# An antibody Fv against the phage exclusion lipoprotein Cor

A lysine on a helix is the most distinctive residue of this site on Cor, the phage exclusion lipoprotein of Erwinia rhapontici. Both chains of the starting antibody reach it, surrounding it with leucines and aromatic rings.

Target sequence: MEILRKSLLILVVVSSASCVTNTPPICHNTAHLSRGDYDIPIFDIRQGVNDKEYRSGSVFGYEWVKRGSFTYTGECDKLAYKVTQ

Starting design: VH: EVQLQESGPSLVKPSQTLSLTCSVTGDSVSSRLWSWIRKFPGNKLEYMGYILSRGFIFYHPSLKSRISITRDTSKNQYYLQLNSVTTEDTATYYCARSILDYWGQGTSVTVSS VL: DIVLTQSPATLSVTPGDSVSLSCRASQSVSNNLHWYQQKSHESPRLLIKYATHLQSGIPSRFSGSGSGTDFTLSINSVETEDFGMYFCQQDDTEPYTFGGGTKLEIK

Folding the sequences together gives this model.
Amino acid sequence: MEILRKSLLILVVVSSASCVTNTPPICHNTAHLSRGDYDIPIFDIRQGVNDKEYRSGSVFGYEWVKRGSFTYTGECDKLAYKVTQ
Amino acid sequence: EVQLQESGPSLVKPSQTLSLTCSVTGDSVSSRLWSWIRKFPGNKLEYMGYILSRGFIFYHPSLKSRISITRDTSKNQYYLQLNSVTTEDTATYYCARSILDYWGQGTSVTVSS
Amino acid sequence: DIVLTQSPATLSVTPGDSVSLSCRASQSVSNNLHWYQQKSHESPRLLIKYATHLQSGIPSRFSGSGSGTDFTLSINSVETEDFGMYFCQQDDTEPYTFGGGTKLEIK
């Protein structure tokens, strides 16, 4: 089982038995990384310990990423407020 | 490349319904926030509303009783419907993506008898 | 509704001048303030997002500053293609609103 890890020069790592879905993203966030701004597709939202977390594709490799890792979250935050406390 | 194109009538009579289509290429109408904006004579811009995933929709309160924004993911289009128009609805109408980083070319709509 | 007040309404300059355009919000919009340019017979174009971040493809002579209620768009050494309308827009609080615009024109 491989889970893609957040990194500045991330290589997408596809694990074996896939729970990867063809479900389209529900919104996009922006992450400012060493190579510039990245348009990050978001597939789901959950309540983390300290803040919302986004199921993030692209360079984040379909991992749960904390809201603070993004530069711009305004679009996705509209959906996030519905995620229960 | 992302492109948006508005289409619909350029002339609508008072009390009728204005219906516009935004055709999107290079991106998915199901995966982002998509907006309708209008520009009145005199350069006044109004943000009319947006549609987002999971049935999330916003309408400007002044339009809420007569506006509808919908989409068709199979055609990759989204739509504006504005009921009971008056001459005050005469404007150029734009569709736009997300933080308005891509705009259509705009379509001029005149409401006149 | 959050009112965005842009000043001046018109700014007449000679190419090569450096200028600043103001946008003031009636209440805090945090950094959820964006700047657009619209030339005659064209659609608006995003210049600056989230108050300070230059949009990809926009010349570096454009810059944005501010947060909360006071925002500035600066153009260092205006070029002839820069003349037109400039709008600020907030997406912090619904309904989202635009400023009344600043017209940048040749002197």

All structures and binding effects here are computed, and would need experiments to confirm them. Numbering runs sequentially along each chain and follows no antibody scheme.

That lysine, target Lys78, shares a helical surface with Glu75, Leu79, Lys82 and Val83. The site also includes a strand from Ile26 to His28, the acidic Asp39 and a loop bearing Tyr72. Each candidate is made from, and compared with, the best design so far, called the incumbent.

## The target's helix, strand and Tyr72 loop

Heavy-chain L33Q replaces a CDR-H1 leucine that rests against target Glu75 and Lys78 and hydrogen-bonds to Glu75 through its backbone. Predicted affinity is far lower than for the starting design. The candidate has no reliable placement on the target, so its contacts are unknown. A polar amide may be a poor partner for the hydrocarbon stems of those charged residues.

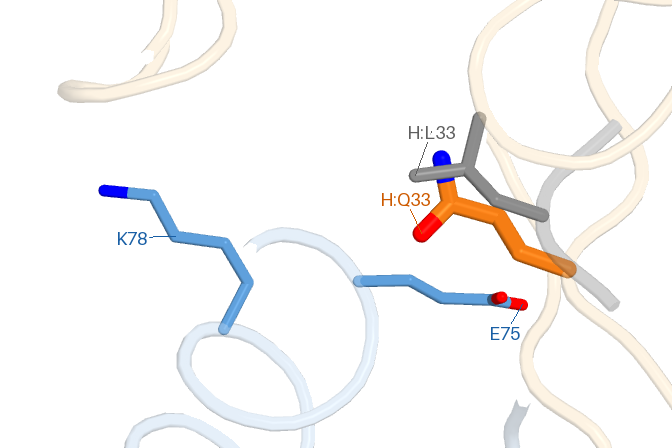
Heavy-chain L33Q beside target Glu75 and Lys78, with the old side chain gray, the new one orange and target residues blue. In every panel, a dashed line is a polar contact in that particular model; the text goes by what most predictions agree on, which may be fewer bonds.

Heavy-chain F56V changes a CDR-H2 phenylalanine lying across target Lys78, Leu79, Tyr81 and Lys82. The candidate scores above the starting design and becomes the incumbent. Valine touches only Leu79 and Lys82, so added contact cannot explain the gain. A compact side chain may simply sit more comfortably against the helix.

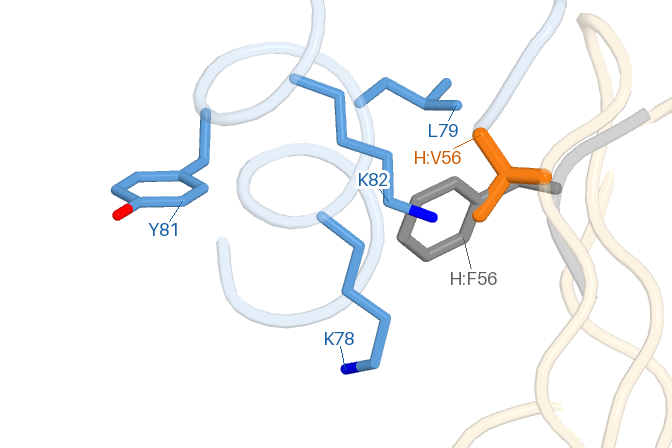
Heavy-chain F56V with target Lys78, Leu79, Tyr81 and Lys82.

Heavy-chain S31V alters a serine that touches target Pro25 and hydrogen-bonds to its backbone, while its own backbone bonds to target Cys27 and His28. The substitution is predicted to be very harmful. No dependable complex emerges. Valine lacks the hydroxyl, and its branching could crowd the close approach of the two backbones.

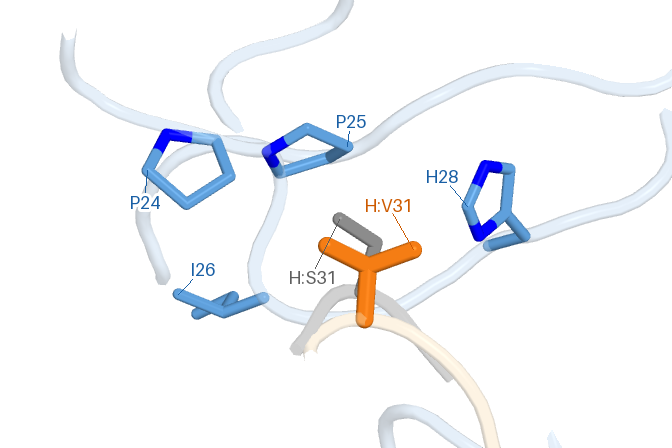
Heavy-chain S31V near target Pro24, Pro25, Ile26 and His28.

Light-chain Y50V replaces a CDR-L2 tyrosine that leans on target Tyr72. The modelled interface improves, and the substitution is carried forward. Valine still touches Tyr72, which now also meets heavy-chain Ile99 and hydrogen-bonds to light-chain Asp91, while losing its hydrogen bond and packing with light-chain His53. The smaller residue probably lets the target ring settle between the chains.

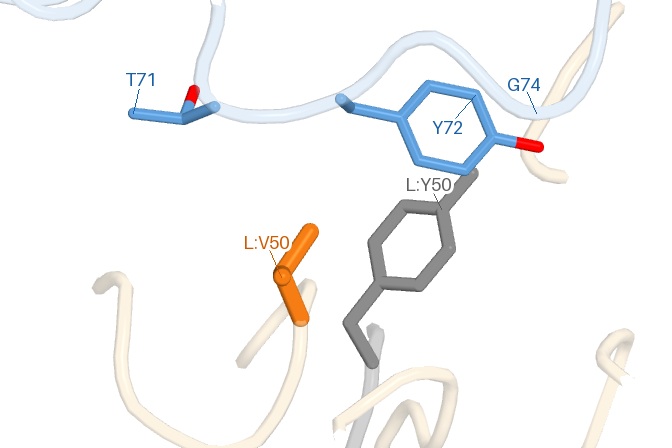
Light-chain Y50V with target Thr71, Tyr72 and Gly74.

Heavy-chain L33Y puts an aromatic ring in place of the leucine against target Glu75 and Lys78. This candidate scores far below the incumbent and cannot be placed with confidence. Taken with the glutamine result, this suggests that the position needs both nonpolar character and moderate size.

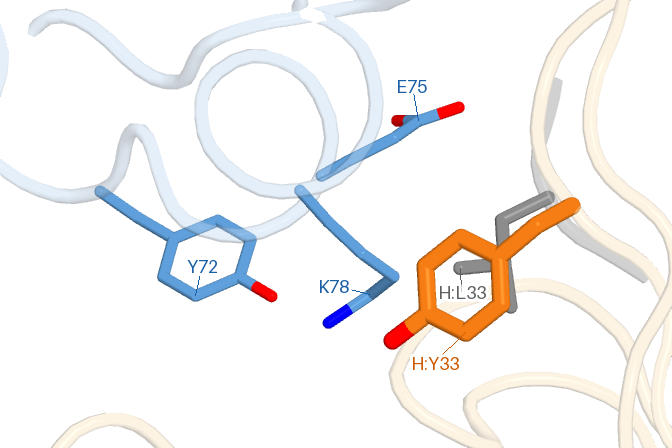
Heavy-chain L33Y among target Tyr72, Glu75 and Lys78.

Heavy-chain L52F exchanges a CDR-H2 leucine that contacts target Glu75, Lys78 and Leu79. Predicted affinity is higher, making this the incumbent. Phenylalanine keeps those partners and also reaches target Cys27, while heavy-chain Ser53 takes over a Leu79 contact from heavy-chain Val56. The ring plausibly fills space between helix and strand. That appears to outweigh losing the salt bridge from heavy-chain Arg54 to target Asp44 and the hydrogen bond from light-chain Asp91 to target Tyr72.

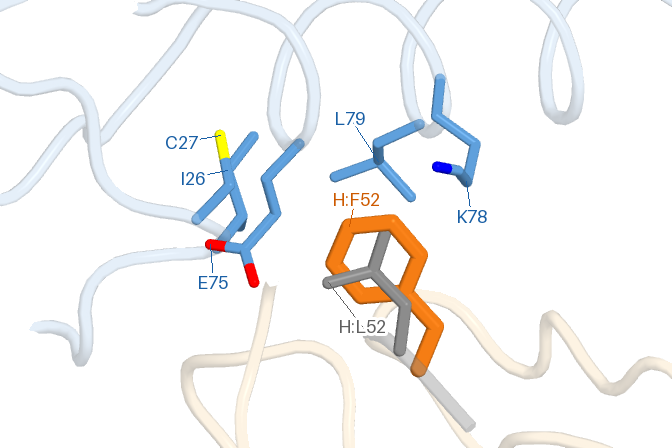
Heavy-chain L52F with target Ile26, Cys27, Glu75, Lys78 and Leu79.

## Around target Lys82 and Val83

Light-chain E94S changes a CDR-L3 glutamate that forms a salt bridge with target Lys82 in the incumbent. The modelled interface deteriorates sharply. Serine finds no lasting partner. Light-chain Tyr96 also loses its hydrogen bond to target Lys78, and heavy-chain Arg54 leaves target Val83, although heavy-chain Val56 regains target Leu79. The charge pair likely steadies this end of the interface.

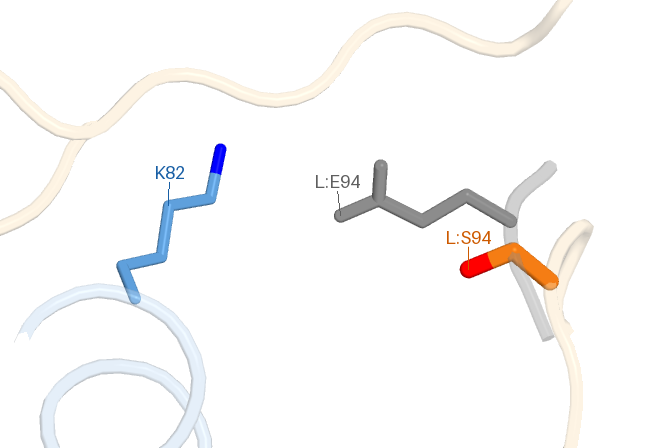
Light-chain E94S and target Lys82.

Heavy-chain V56F restores the original phenylalanine where valine now touches only target Lys82. The candidate underperforms in silico by a wide margin. The ring reaches target Leu79, Lys82 and Val83, but heavy-chain Ser53 and Arg54 lose their contacts with Leu79 and Val83, respectively. A bulky group here seems to compete with its own loop neighbours for the helix.

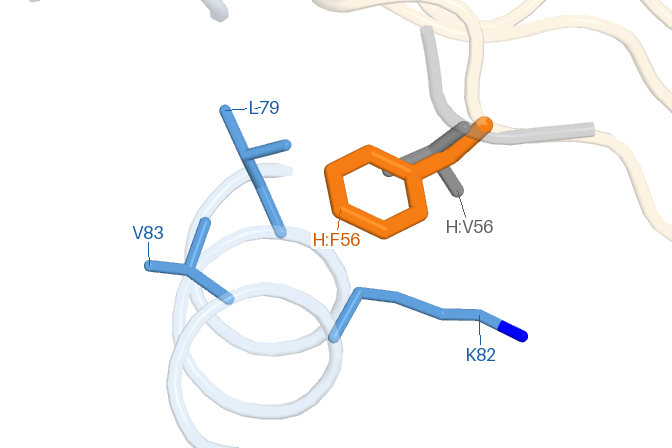
Heavy-chain V56F beside target Leu79, Lys82 and Val83.

Heavy-chain R54L replaces an arginine lying along target Ile26, Leu79 and Val83. Predicted affinity is lower. Leucine retains Ile26 and Leu79 but misses Val83, and a Leu79 contact passes from heavy-chain Ser53 to heavy-chain Val56. Even without its earlier salt bridge, arginine may be useful for its reach.

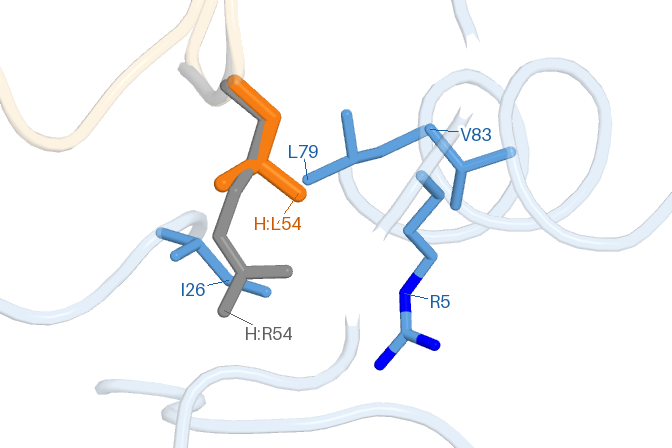
Heavy-chain R54L, with the old binder laid onto the new pose, near target Arg5, Ile26, Leu79 and Val83.

## CDR-H1 along the target's prolines and strands

Heavy-chain S30K lengthens a serine that only grazes target Pro25. The substitution is predicted to be harmless but no real help, so the incumbent stays. Lysine rests against target Pro24, a contact that is perhaps too peripheral to matter.

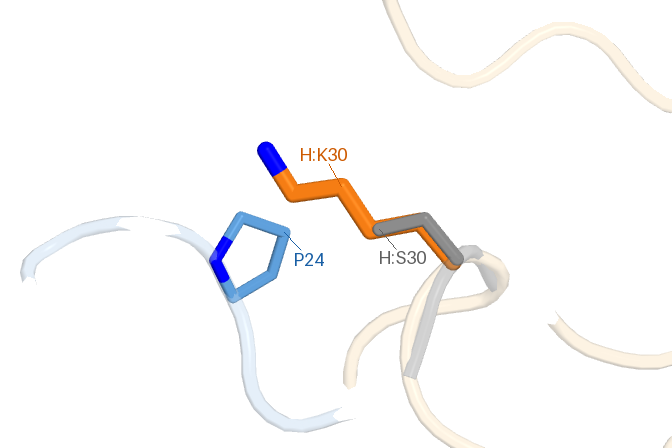
Heavy-chain S30K next to target Pro24.

Heavy-chain R32K swaps an arginine that lies against target His28, hydrogen-bonds to it and forms a salt bridge with target Asp39. The candidate scores far below the incumbent. Its bound arrangement is too uncertain to interpret. Positive charge alone seems insufficient, possibly because arginine's flat guanidinium group can engage both partners in a way that lysine's amine cannot.

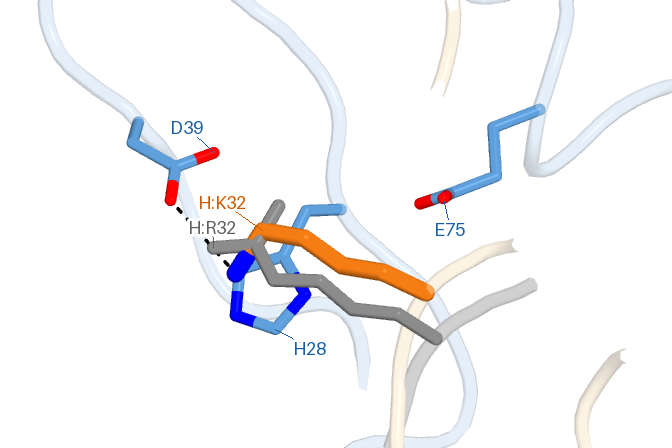
Heavy-chain R32K with target His28, Asp39 and Glu75.

## The helix face and the CDR3 loops

Heavy-chain V56L adds a carbon to the valine touching target Lys82. The modelled interface deteriorates. Leucine has the same partner, so the contacts do not explain the decline. Alongside the phenylalanine comparisons, it suggests a preference for a small, beta-branched side chain.

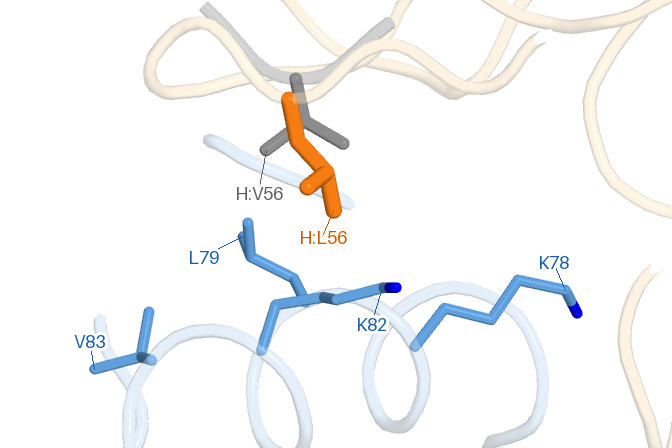
Heavy-chain V56L near target Lys78, Leu79, Lys82 and Val83.

Light-chain Y96F removes the hydroxyl from a tyrosine that both touches and hydrogen-bonds to target Lys78. The candidate underperforms the incumbent in silico. The ring stays against the lysine, but the bond is gone. Light-chain Asp91 regains its hydrogen bond to target Tyr72, which apparently does not make up for depriving the lysine's amine of a partner.

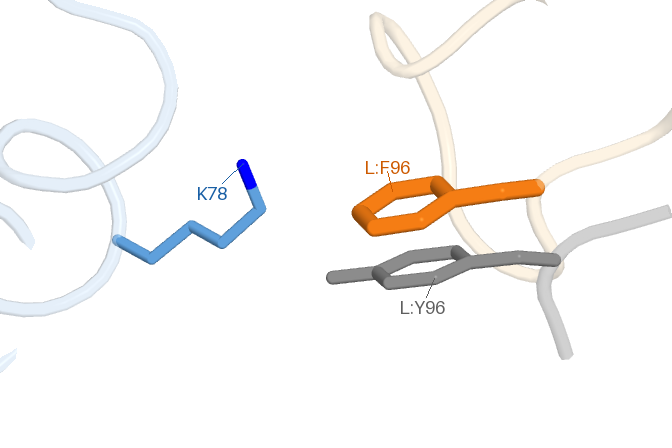
Light-chain Y96F and target Lys78.

Heavy-chain R97K changes a CDR-H3 arginine in only marginal contact with target Asp39. Predicted affinity is much lower. Lysine makes no persistent target contact, and heavy-chain Ser31 loses its hydrogen bond to the backbone of target Pro25. The arginine may help position CDR-H1, since its direct contact hardly accounts for so large an effect.

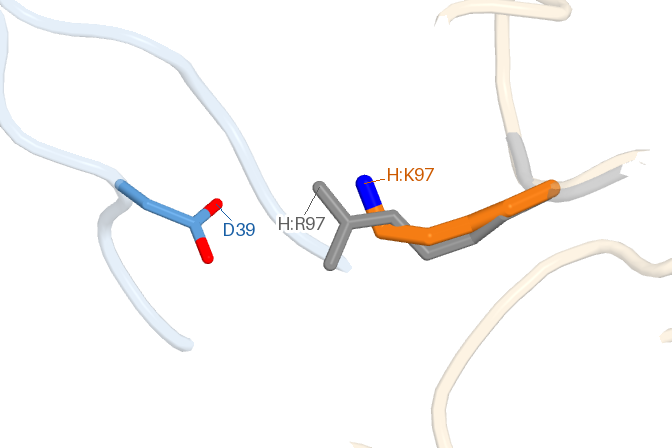
Heavy-chain R97K beside target Asp39.

Light-chain D91N neutralizes a CDR-L3 aspartate that just brushes target Tyr72 and Lys78. This is predicted to be strongly harmful. Asparagine hydrogen-bonds to Tyr72, but the antibody shifts: heavy-chain Ser53 loses its packing against target Ile26 and Leu79, and heavy-chain Arg54 leaves target Val83. A negative charge near Lys78 may help orient the whole Fv.

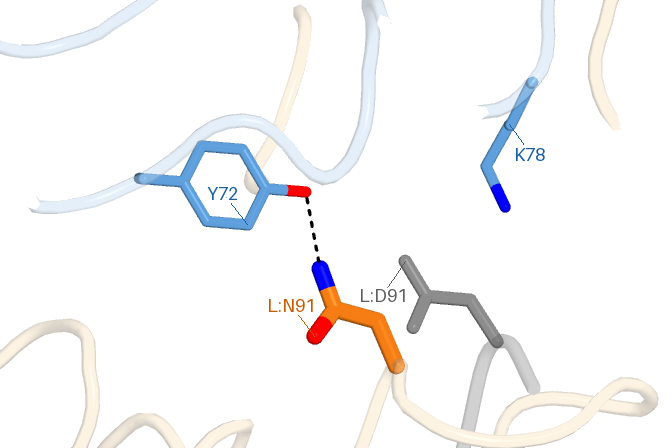
Light-chain D91N with target Tyr72 and Lys78.

## The whole interface

The best design carries heavy-chain L52F/F56V and light-chain Y50V. It scores far above the starting design, and its interface is predicted with confidence.

Final design: VH: EVQLQESGPSLVKPSQTLSLTCSVTGDSVSSRLWSWIRKFPGNKLEYMGYIFSRGVIFYHPSLKSRISITRDTSKNQYYLQLNSVTTEDTATYYCARSILDYWGQGTSVTVSS VL: DIVLTQSPATLSVTPGDSVSLSCRASQSVSNNLHWYQQKSHESPRLLIKVATHLQSGIPSRFSGSGSGTDFTLSINSVETEDFGMYFCQQDDTEPYTFGGGTKLEIK

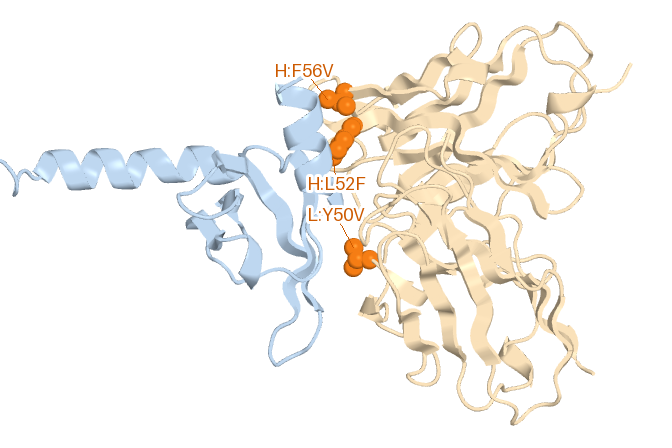
The final complex, with the target pale blue, the binder pale orange and side chains that differ from the start as orange spheres.

Along the target's helix, the predictions favor nonpolar side chains of well-matched size on the heavy chain: leucine at 33, phenylalanine at 52 and compact valine at 56, with the long Arg54 extending to target Val83. Beside target Tyr72, they favor the small light-chain Val50, with heavy-chain Ile99 sharing the ring.

The favored polar contacts are specific. Heavy-chain Ser31 and Ser53 bond to the target backbone, heavy-chain Arg32 spans target His28 and Asp39, and heavy-chain Ser98 bonds to target Glu75. Light-chain Tyr96 offers a hydroxyl to target Lys78, and light-chain Glu94 a negative charge to target Lys82.

On the heavy chain, the predictions tolerate lysine at 30 but argue against valine at 31, glutamine or tyrosine at 33, leucine at 54, extra bulk at 56 and lysine at 32 or 97. On the light chain, they favor keeping the acids at 91 and 94 and the hydroxyl at 96. Even a conservative substitution at a residue that scarcely meets Cor can carry a large predicted cost.